Biochemist: The target is a MoaD/ThiS family protein from Alteromonadaceae: MATVKFFASVREQLHTSEVAVSIHEMTGETSATVTELVTGMIKDDEKWQLLSAEHLLVAVNQTMSSRDTVIKDSDEIAFFPAVTGG

The starting nanobody, numbered sequentially along its chain, is: QVQLQESGGGLVQAGGSLRLSCAAAGRTDSLLSMGWFRQAPGKEREFVGTMNLGDGIAYYADSVKGRFIISRDNAKNTVYLQMNSLKPEDTAVYYCAADSDEFPLGGDSLYWGQGTQVTVSS

Predicted structure:
């Protein structure tokens, strides 16, 4: 199972801080991109549409990453709002 | 109120190391995150890394991954930034940030230090 975490306004809007997702069950493959993960989550429940927003930042295993980053089960994927410093 | 006090900046040669400190004082029990941003001349302030104070897990910008390590001293309400294998492009003013949310990412944090200069010469 991959762990998907949500922080700050993302957590607040989703009313959830963390969910577990099986990459293998969702995609039929041992790995996927973050984009493919989000697409699969949205297919299961439309509430996840928020995660497709371009302004959201992503981290994979505690490193800020792109949505093209390849992930597998046991990985941690975190979503953060992008905010400007003013 | 929370006050942040940064220290440890300076001049260092490329390949060298520095350790920055950020001590938090005041009503620190409401803080959920502490982290680091930096701003080079003529550039926007950019995220370096942050630590969730609850679980101690840190997140890093890709540009510093594997070179910078955030740690803390719970007894002193202090967060450190260990900067290794420094490069001239790491030259910037480094700011400590703290927030009552788990993640101060985009420079919109509740509390900020005054900044400390790090200069990496080639």

Structural biologist: The structures and binding effects here all come from computed models, not from measurements.

Biochemist: Take Y59A+L105G. In the nanobody's CDR2, Y59 packs against target F7, A59, Q62 and F80 and hydrogen bonds to E76. In CDR3, L105 also rests on target F80.

Structural biologist: Predicted binding is much weaker, and no reliable pose emerges. Both mutations strip large side chains from a mostly hydrophobic strand surface, probably leaving it poorly covered. The starting design remains our template, the one we build on.

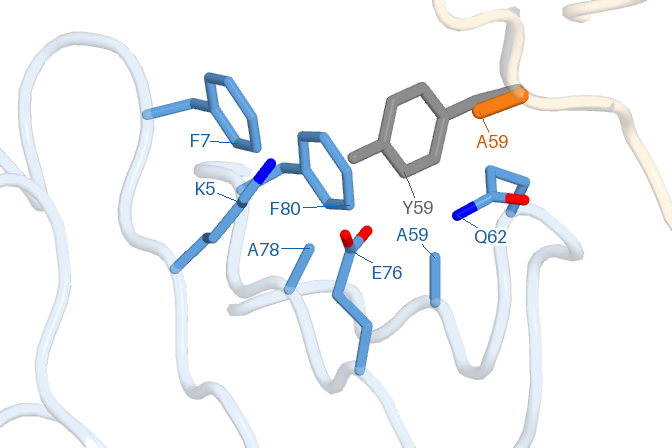
Y59A overlaid on the template pose near target F7, Q62 and F80, with the old side chain gray, the new one orange and target residues blue. In every panel, a dashed line is a polar contact in that particular model; the discussion ignores those that don't recur across predictions.

Biochemist: What about D101E+D108L in CDR3? D101 touches target A8 and forms a salt bridge with R11, but lies near the like charge of E12. D108 has no steady contact.

Structural biologist: Predicted binding is essentially unchanged, so the template stays. E101 makes no lasting contact, the nanobody's Y59 loses its hydrogen bond, and L108 packs on target V83. That new hydrophobic contact may offset the losses.

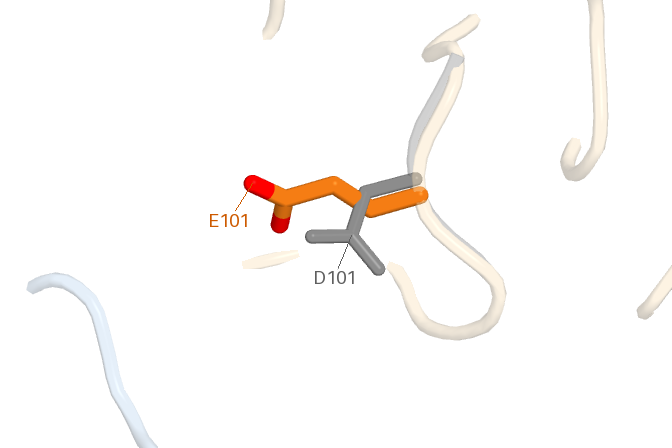
D101E, with the old binder laid onto the new pose and no target residue close enough to draw.

Biochemist: Next is I57V+L105R+D108Y. I57 in CDR2 leans on target Q62, L105 on target F80, and D108 has no regular partner.

Structural biologist: This gives weaker predicted binding and an uncertain pose. A charged arginine seems a poor replacement for leucine on a hydrophobic patch, although the other mutations could contribute.

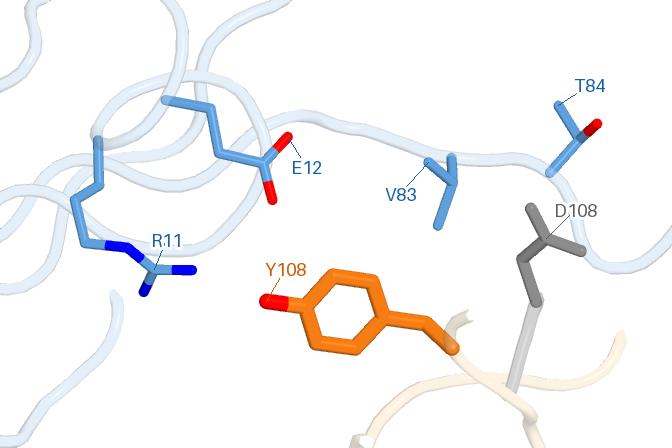
D108Y overlaid on the template pose, with target R11, E12, V83 and T84.

Biochemist: And Y59P+E102D? Y59 lies across the target's strands, while E102 in CDR3 packs on target F7 and pairs with R11.

Structural biologist: Predicted binding is far weaker, with no dependable pose. Proline removes the aromatic ring and may distort the nanobody's strand. Aspartate keeps the charge but may be too short to reach target R11.

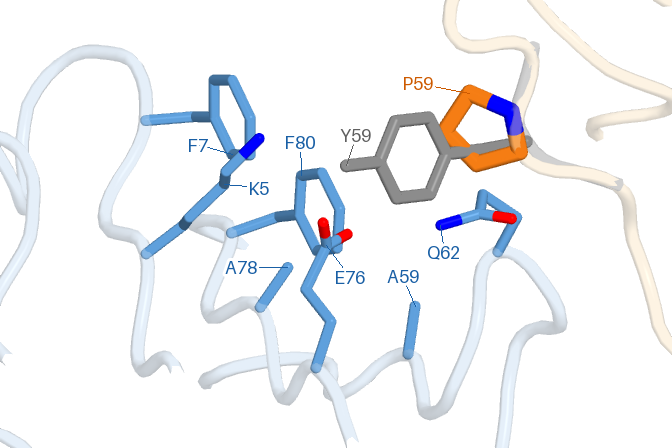
Y59P overlaid on the template pose, with target F7, A59, Q62 and F80.

Biochemist: E102N+D108N swaps two acids for amides. Of the two, only E102 has steady contacts, with target F7 and R11.

Structural biologist: The model predicts weaker binding and cannot place the nanobody with confidence. Neutral asparagine cannot form a salt bridge, so this again suggests that glutamate suits position 102.

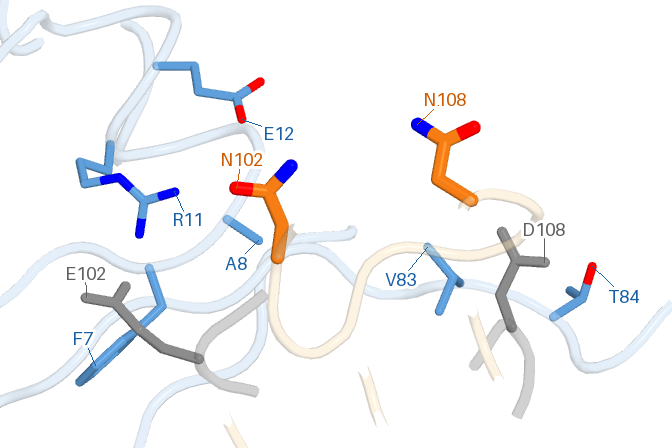
E102N+D108N overlaid on the template pose, with target F7, R11, V83 and T84.

Biochemist: How does A58I+F103L fare? A58 in CDR2 only grazes target Q62, and F103 in CDR3 sits against target F7 and F80.

Structural biologist: Predicted binding weakens, and the pose is unresolved. Leucine may match those two rings less well than phenylalanine does, or isoleucine may be too bulky at 58.

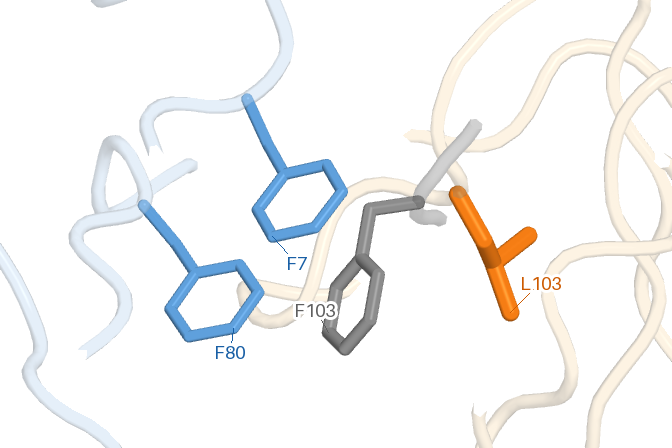
F103L overlaid on the template pose, with target F7 and F80.

Biochemist: Consider I57L+G107Q. I57 packs on target Q62, and G107 in CDR3 just brushes target V83 and T84.

Structural biologist: Binding is predicted to be weaker, with no trustworthy contacts to inspect. Glycine allows backbone turns that other residues resist, so replacing it might disturb CDR3.

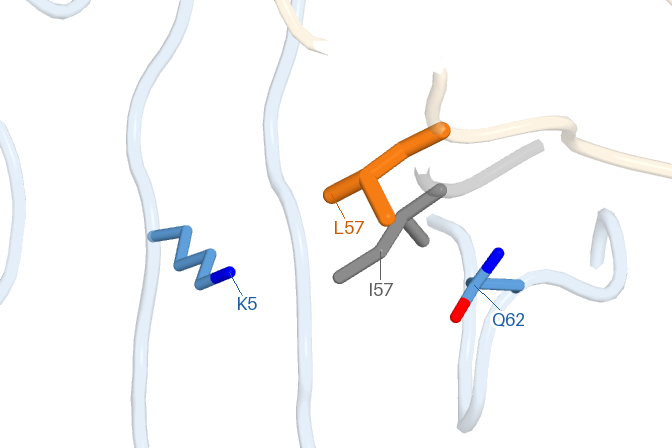
I57L beside target K5 and Q62.

Biochemist: I57L+G107R changes the same two residues, one against target Q62 and the other at the edge of target V83 and T84.

Structural biologist: Again predicted binding is weaker and the pose uncertain. Neither long side chain at 107 works in this pairing, but both designs carry I57L, so the glycine's role remains unproven.

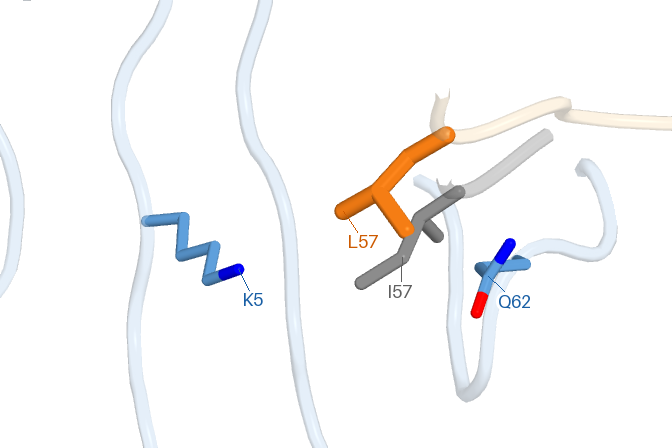
I57L with neighboring target residues K5 and Q62.

Biochemist: Then D55F+D101E+E102R. D55 in CDR2 has no steady contact. D101 and E102 both pair with target R11, and touch A8 and F7 respectively.

Structural biologist: Predicted binding becomes much weaker, without a credible pose. D101E appeared earlier in a design that held level, so I suspect E102R, which would put a positive charge beside target R11. D55F may matter too.

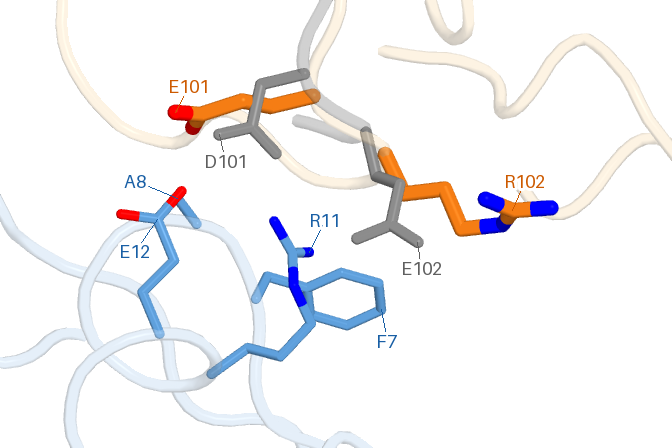
E102R and D101E overlaid on the template pose, with target F7, A8, R11 and E12.

Biochemist: What happens with N52H+Y59R+L105A? N52 in CDR2 skims target F7, Y59 covers target F7, A59, Q62 and F80, and L105 meets F80.

Structural biologist: The prediction is far weaker binding, with no settled pose. Arginine brings charge to the surface that tyrosine covered, and alanine has little reach. Like the earlier changes at 59 and 105, this suggests the patch needs substantial, uncharged side chains.

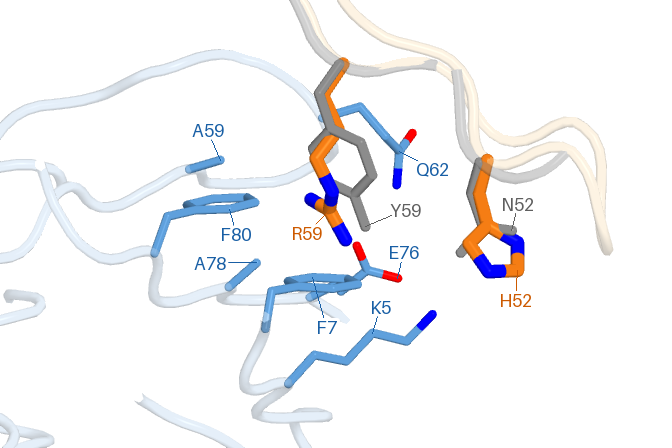
Y59R and N52H overlaid on the template pose, with target F7, Q62, E76 and F80.

Biochemist: Now A58V+L105I. A58 makes glancing contact with target Q62, and L105 packs on target F80.

Structural biologist: Predicted binding is stronger, and this becomes the template. V58 still only grazes target Q62, but I105 now packs on target L57 and M64, and the nanobody's Y59 adds target A78. Isoleucine branches closer to the backbone than leucine, which may fit this hydrophobic spot better, though valine could share the credit.

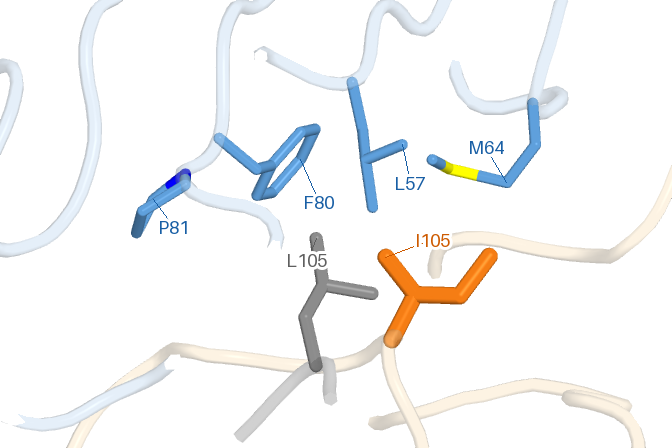
L105I among target L57, M64, F80 and P81.

Biochemist: On that template, take D101G+G106T. D101 now only brushes target A8, and G106, also in CDR3, has no steady contact.

Structural biologist: Predicted binding is much weaker, and the pose is unreliable. So little direct contact is at stake that the contacts don't explain it. Moving a glycine within the loop might alter its shape.

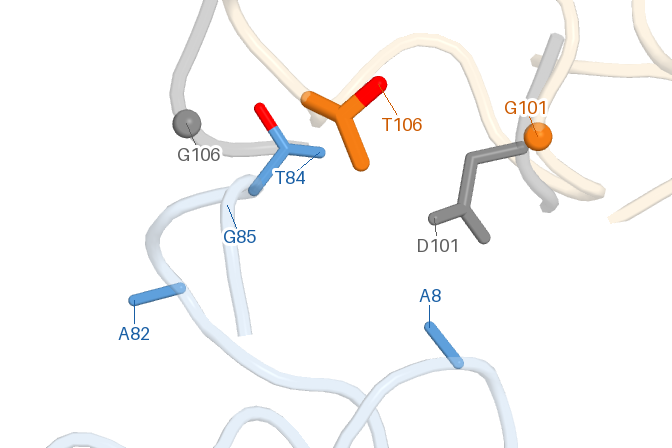
G106T and D101G overlaid on the template pose, with target A8, A82, T84 and G85.

Biochemist: And I57T+G106T? I57 rests on target Q62, while G106 has no lasting partner.

Structural biologist: Here too, predicted binding is far weaker. T57 only skims target Q62, and T106 hardly reaches target A82 and V83. The nanobody also loses the Y59 hydrogen bond to target E76 and the packing of framework K65 on target T63. It may be sitting less snugly, with little gained in return.

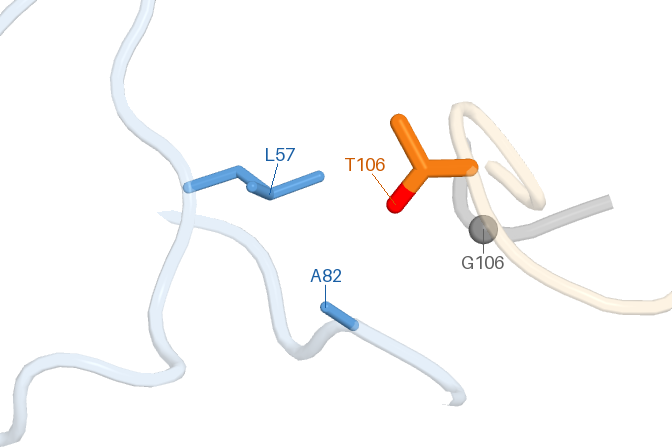
G106T beside target L57 and A82.

Biochemist: What of V58T+G106T+S109A? V58 lightly touches target Q62, and neither G106 nor S109 in CDR3 has a steady contact.

Structural biologist: The design has much weaker predicted binding. T58 still grazes target Q62, and A109 finds no partner. T106 packs on target A82 and hydrogen bonds to the V83 backbone, but I105 loses target L57 and M64. The new bond may not repay that lost hydrophobic packing.

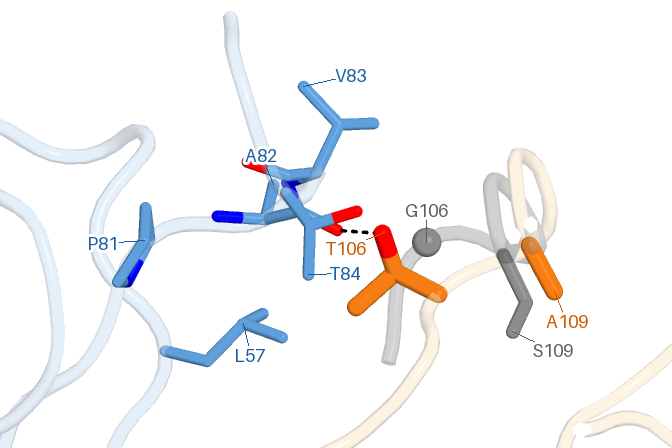
G106T and S109A with target L57, A82, V83 and T84.

Biochemist: Next comes I57L+V58I+F103I. I57 packs on target Q62 and V58 grazes it. In this template, F103 has no steady contact.

Structural biologist: Predicted binding is far weaker, and no convincing pose forms. The contacts offer no clear cause. Still, every design so far with leucine at 57, isoleucine at 58 or a replacement for F103 fares worse, so staying hydrophobic seems insufficient.

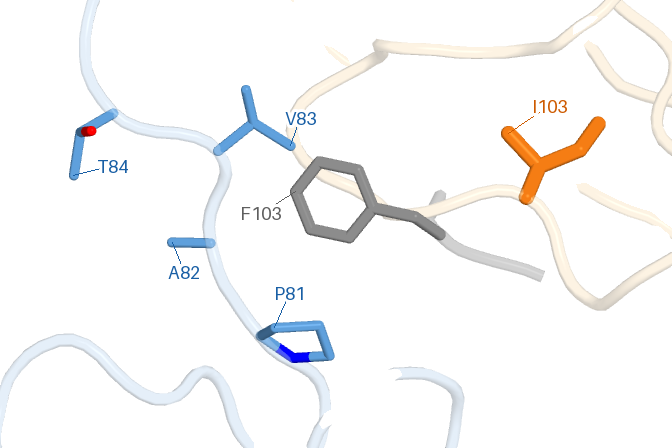
F103I near target P81, A82, V83 and T84.

Biochemist: How about P104V+G106T? Neither CDR3 residue has a steady contact with the target.

Structural biologist: Predicted binding is much stronger, making this the new template. V104 has no steady contact either, while T106 packs on target A82 and hydrogen bonds to the V83 backbone. The nanobody's V58 gains a backbone hydrogen bond to target Q62, although I57 loses its packing there and Y59 its bond to target E76.

T106 made the same contacts in a design that fared badly, but this time I105 keeps its packing. Removing proline may let the loop accommodate both, though no design tests P104V alone.

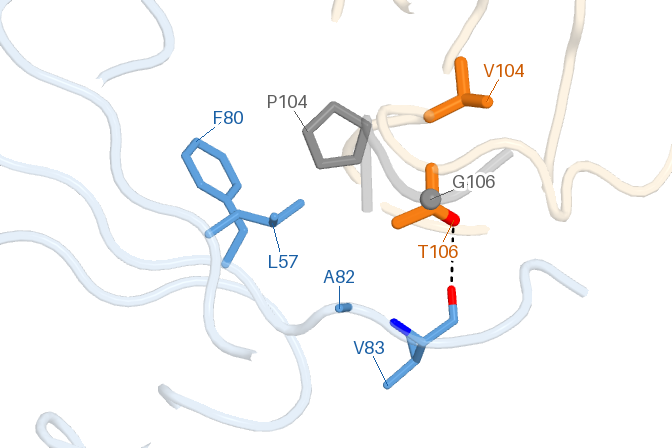
G106T and P104V with target L57, F80, A82 and V83.

Biochemist: From there, S100R+I105T. S100 in CDR3 has no regular partner, while I105 packs on target L57, M64 and F80.

Structural biologist: Weaker binding is predicted, so the template stands. R100 makes no steady contact, and T105 retains only target F80. The nanobody's V58 loses its backbone bond, though Y59 regains its bond to target E76. Threonine is branched like isoleucine but smaller and polar, so it probably covers the patch less well.

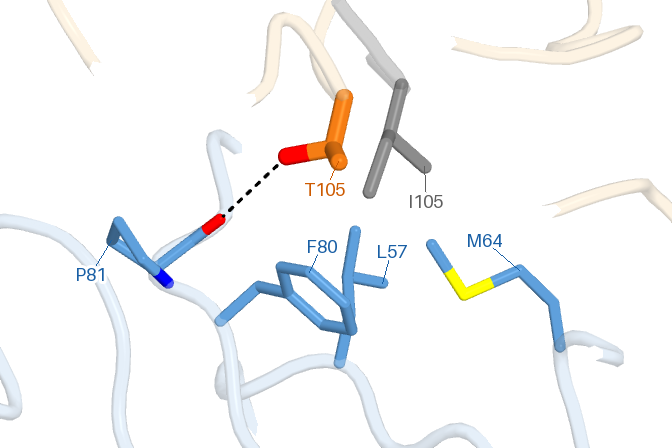
I105T among target L57, M64, F80 and P81.

Biochemist: And I57T+D101G+S109A? I57 now just brushes target Q62, D101 skims target V83, T84 and G85, and S109 has no steady contact.

Structural biologist: Predicted binding is stronger, and all three mutations carry forward. T57 and A109 have no steady contacts, and G101 only grazes target T84 and G85. Elsewhere, the nanobody's D99 gains packing on target T84, and T106 hydrogen bonds to the target's A82 backbone. CDR3 may settle better against the target's tail. Each mutation appeared earlier in a design that fared badly, so their effects seem to depend on context.

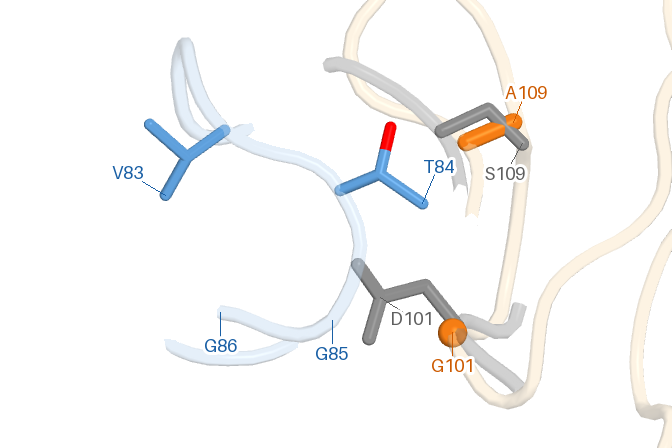
D101G and S109A with target V83, T84, G85 and G86.

Biochemist: Which design is best overall?

Structural biologist: That last one, carrying I57T+A58V+D101G+P104V+L105I+G106T+S109A. Its modelled interface is confident, and its predicted binding is much stronger than the starting design's.

Its sequence is: QVQLQESGGGLVQAGGSLRLSCAAAGRTDSLLSMGWFRQAPGKEREFVGTMNLGDGTVYYADSVKGRFIISRDNAKNTVYLQMNSLKPEDTAVYYCAADSGEFVITGDALYWGQGTQVTVSS

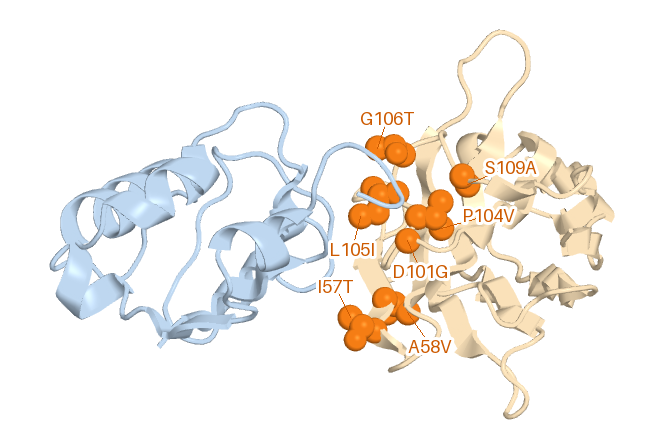
The whole final complex, with the target pale blue, the nanobody pale orange and side chains that differ from the start as orange spheres.

Biochemist: So what does this target want from a binder?

Structural biologist: The predictions favor aromatic and hydrophobic cover for its strands. The nanobody's Y59 spans target F7, A59, Q62, A78 and F80, F103 meets target F7 and F80, and I105 fits against target L57, M64 and F80. The tyrosine's hydrogen bond to target E76 appears dispensable.

Around that core, they favor glutamate at 102, pairing with target R11 and bonding to the A8 backbone. The nanobody's V58 and Y60 use their backbones to bond with the target's Q62 to M64 loop, while framework F47, D62 and K65 pack against it. At the target's tail, small polar side chains fit: T106 and D108 hydrogen bond to the A82 to T84 stretch, and D99 packs on T84. Threonine at 106 is favored only in designs that also have valine at 104.

The predictions argue against replacing the aromatics at 59 and 103, putting small or charged residues at 105, and shortening E102 or removing its negative charge. Leucine at 57, isoleucine at 58 and long side chains at 107 also look unfavorable. Since these mutations all come in combinations, each individual preference remains an inference.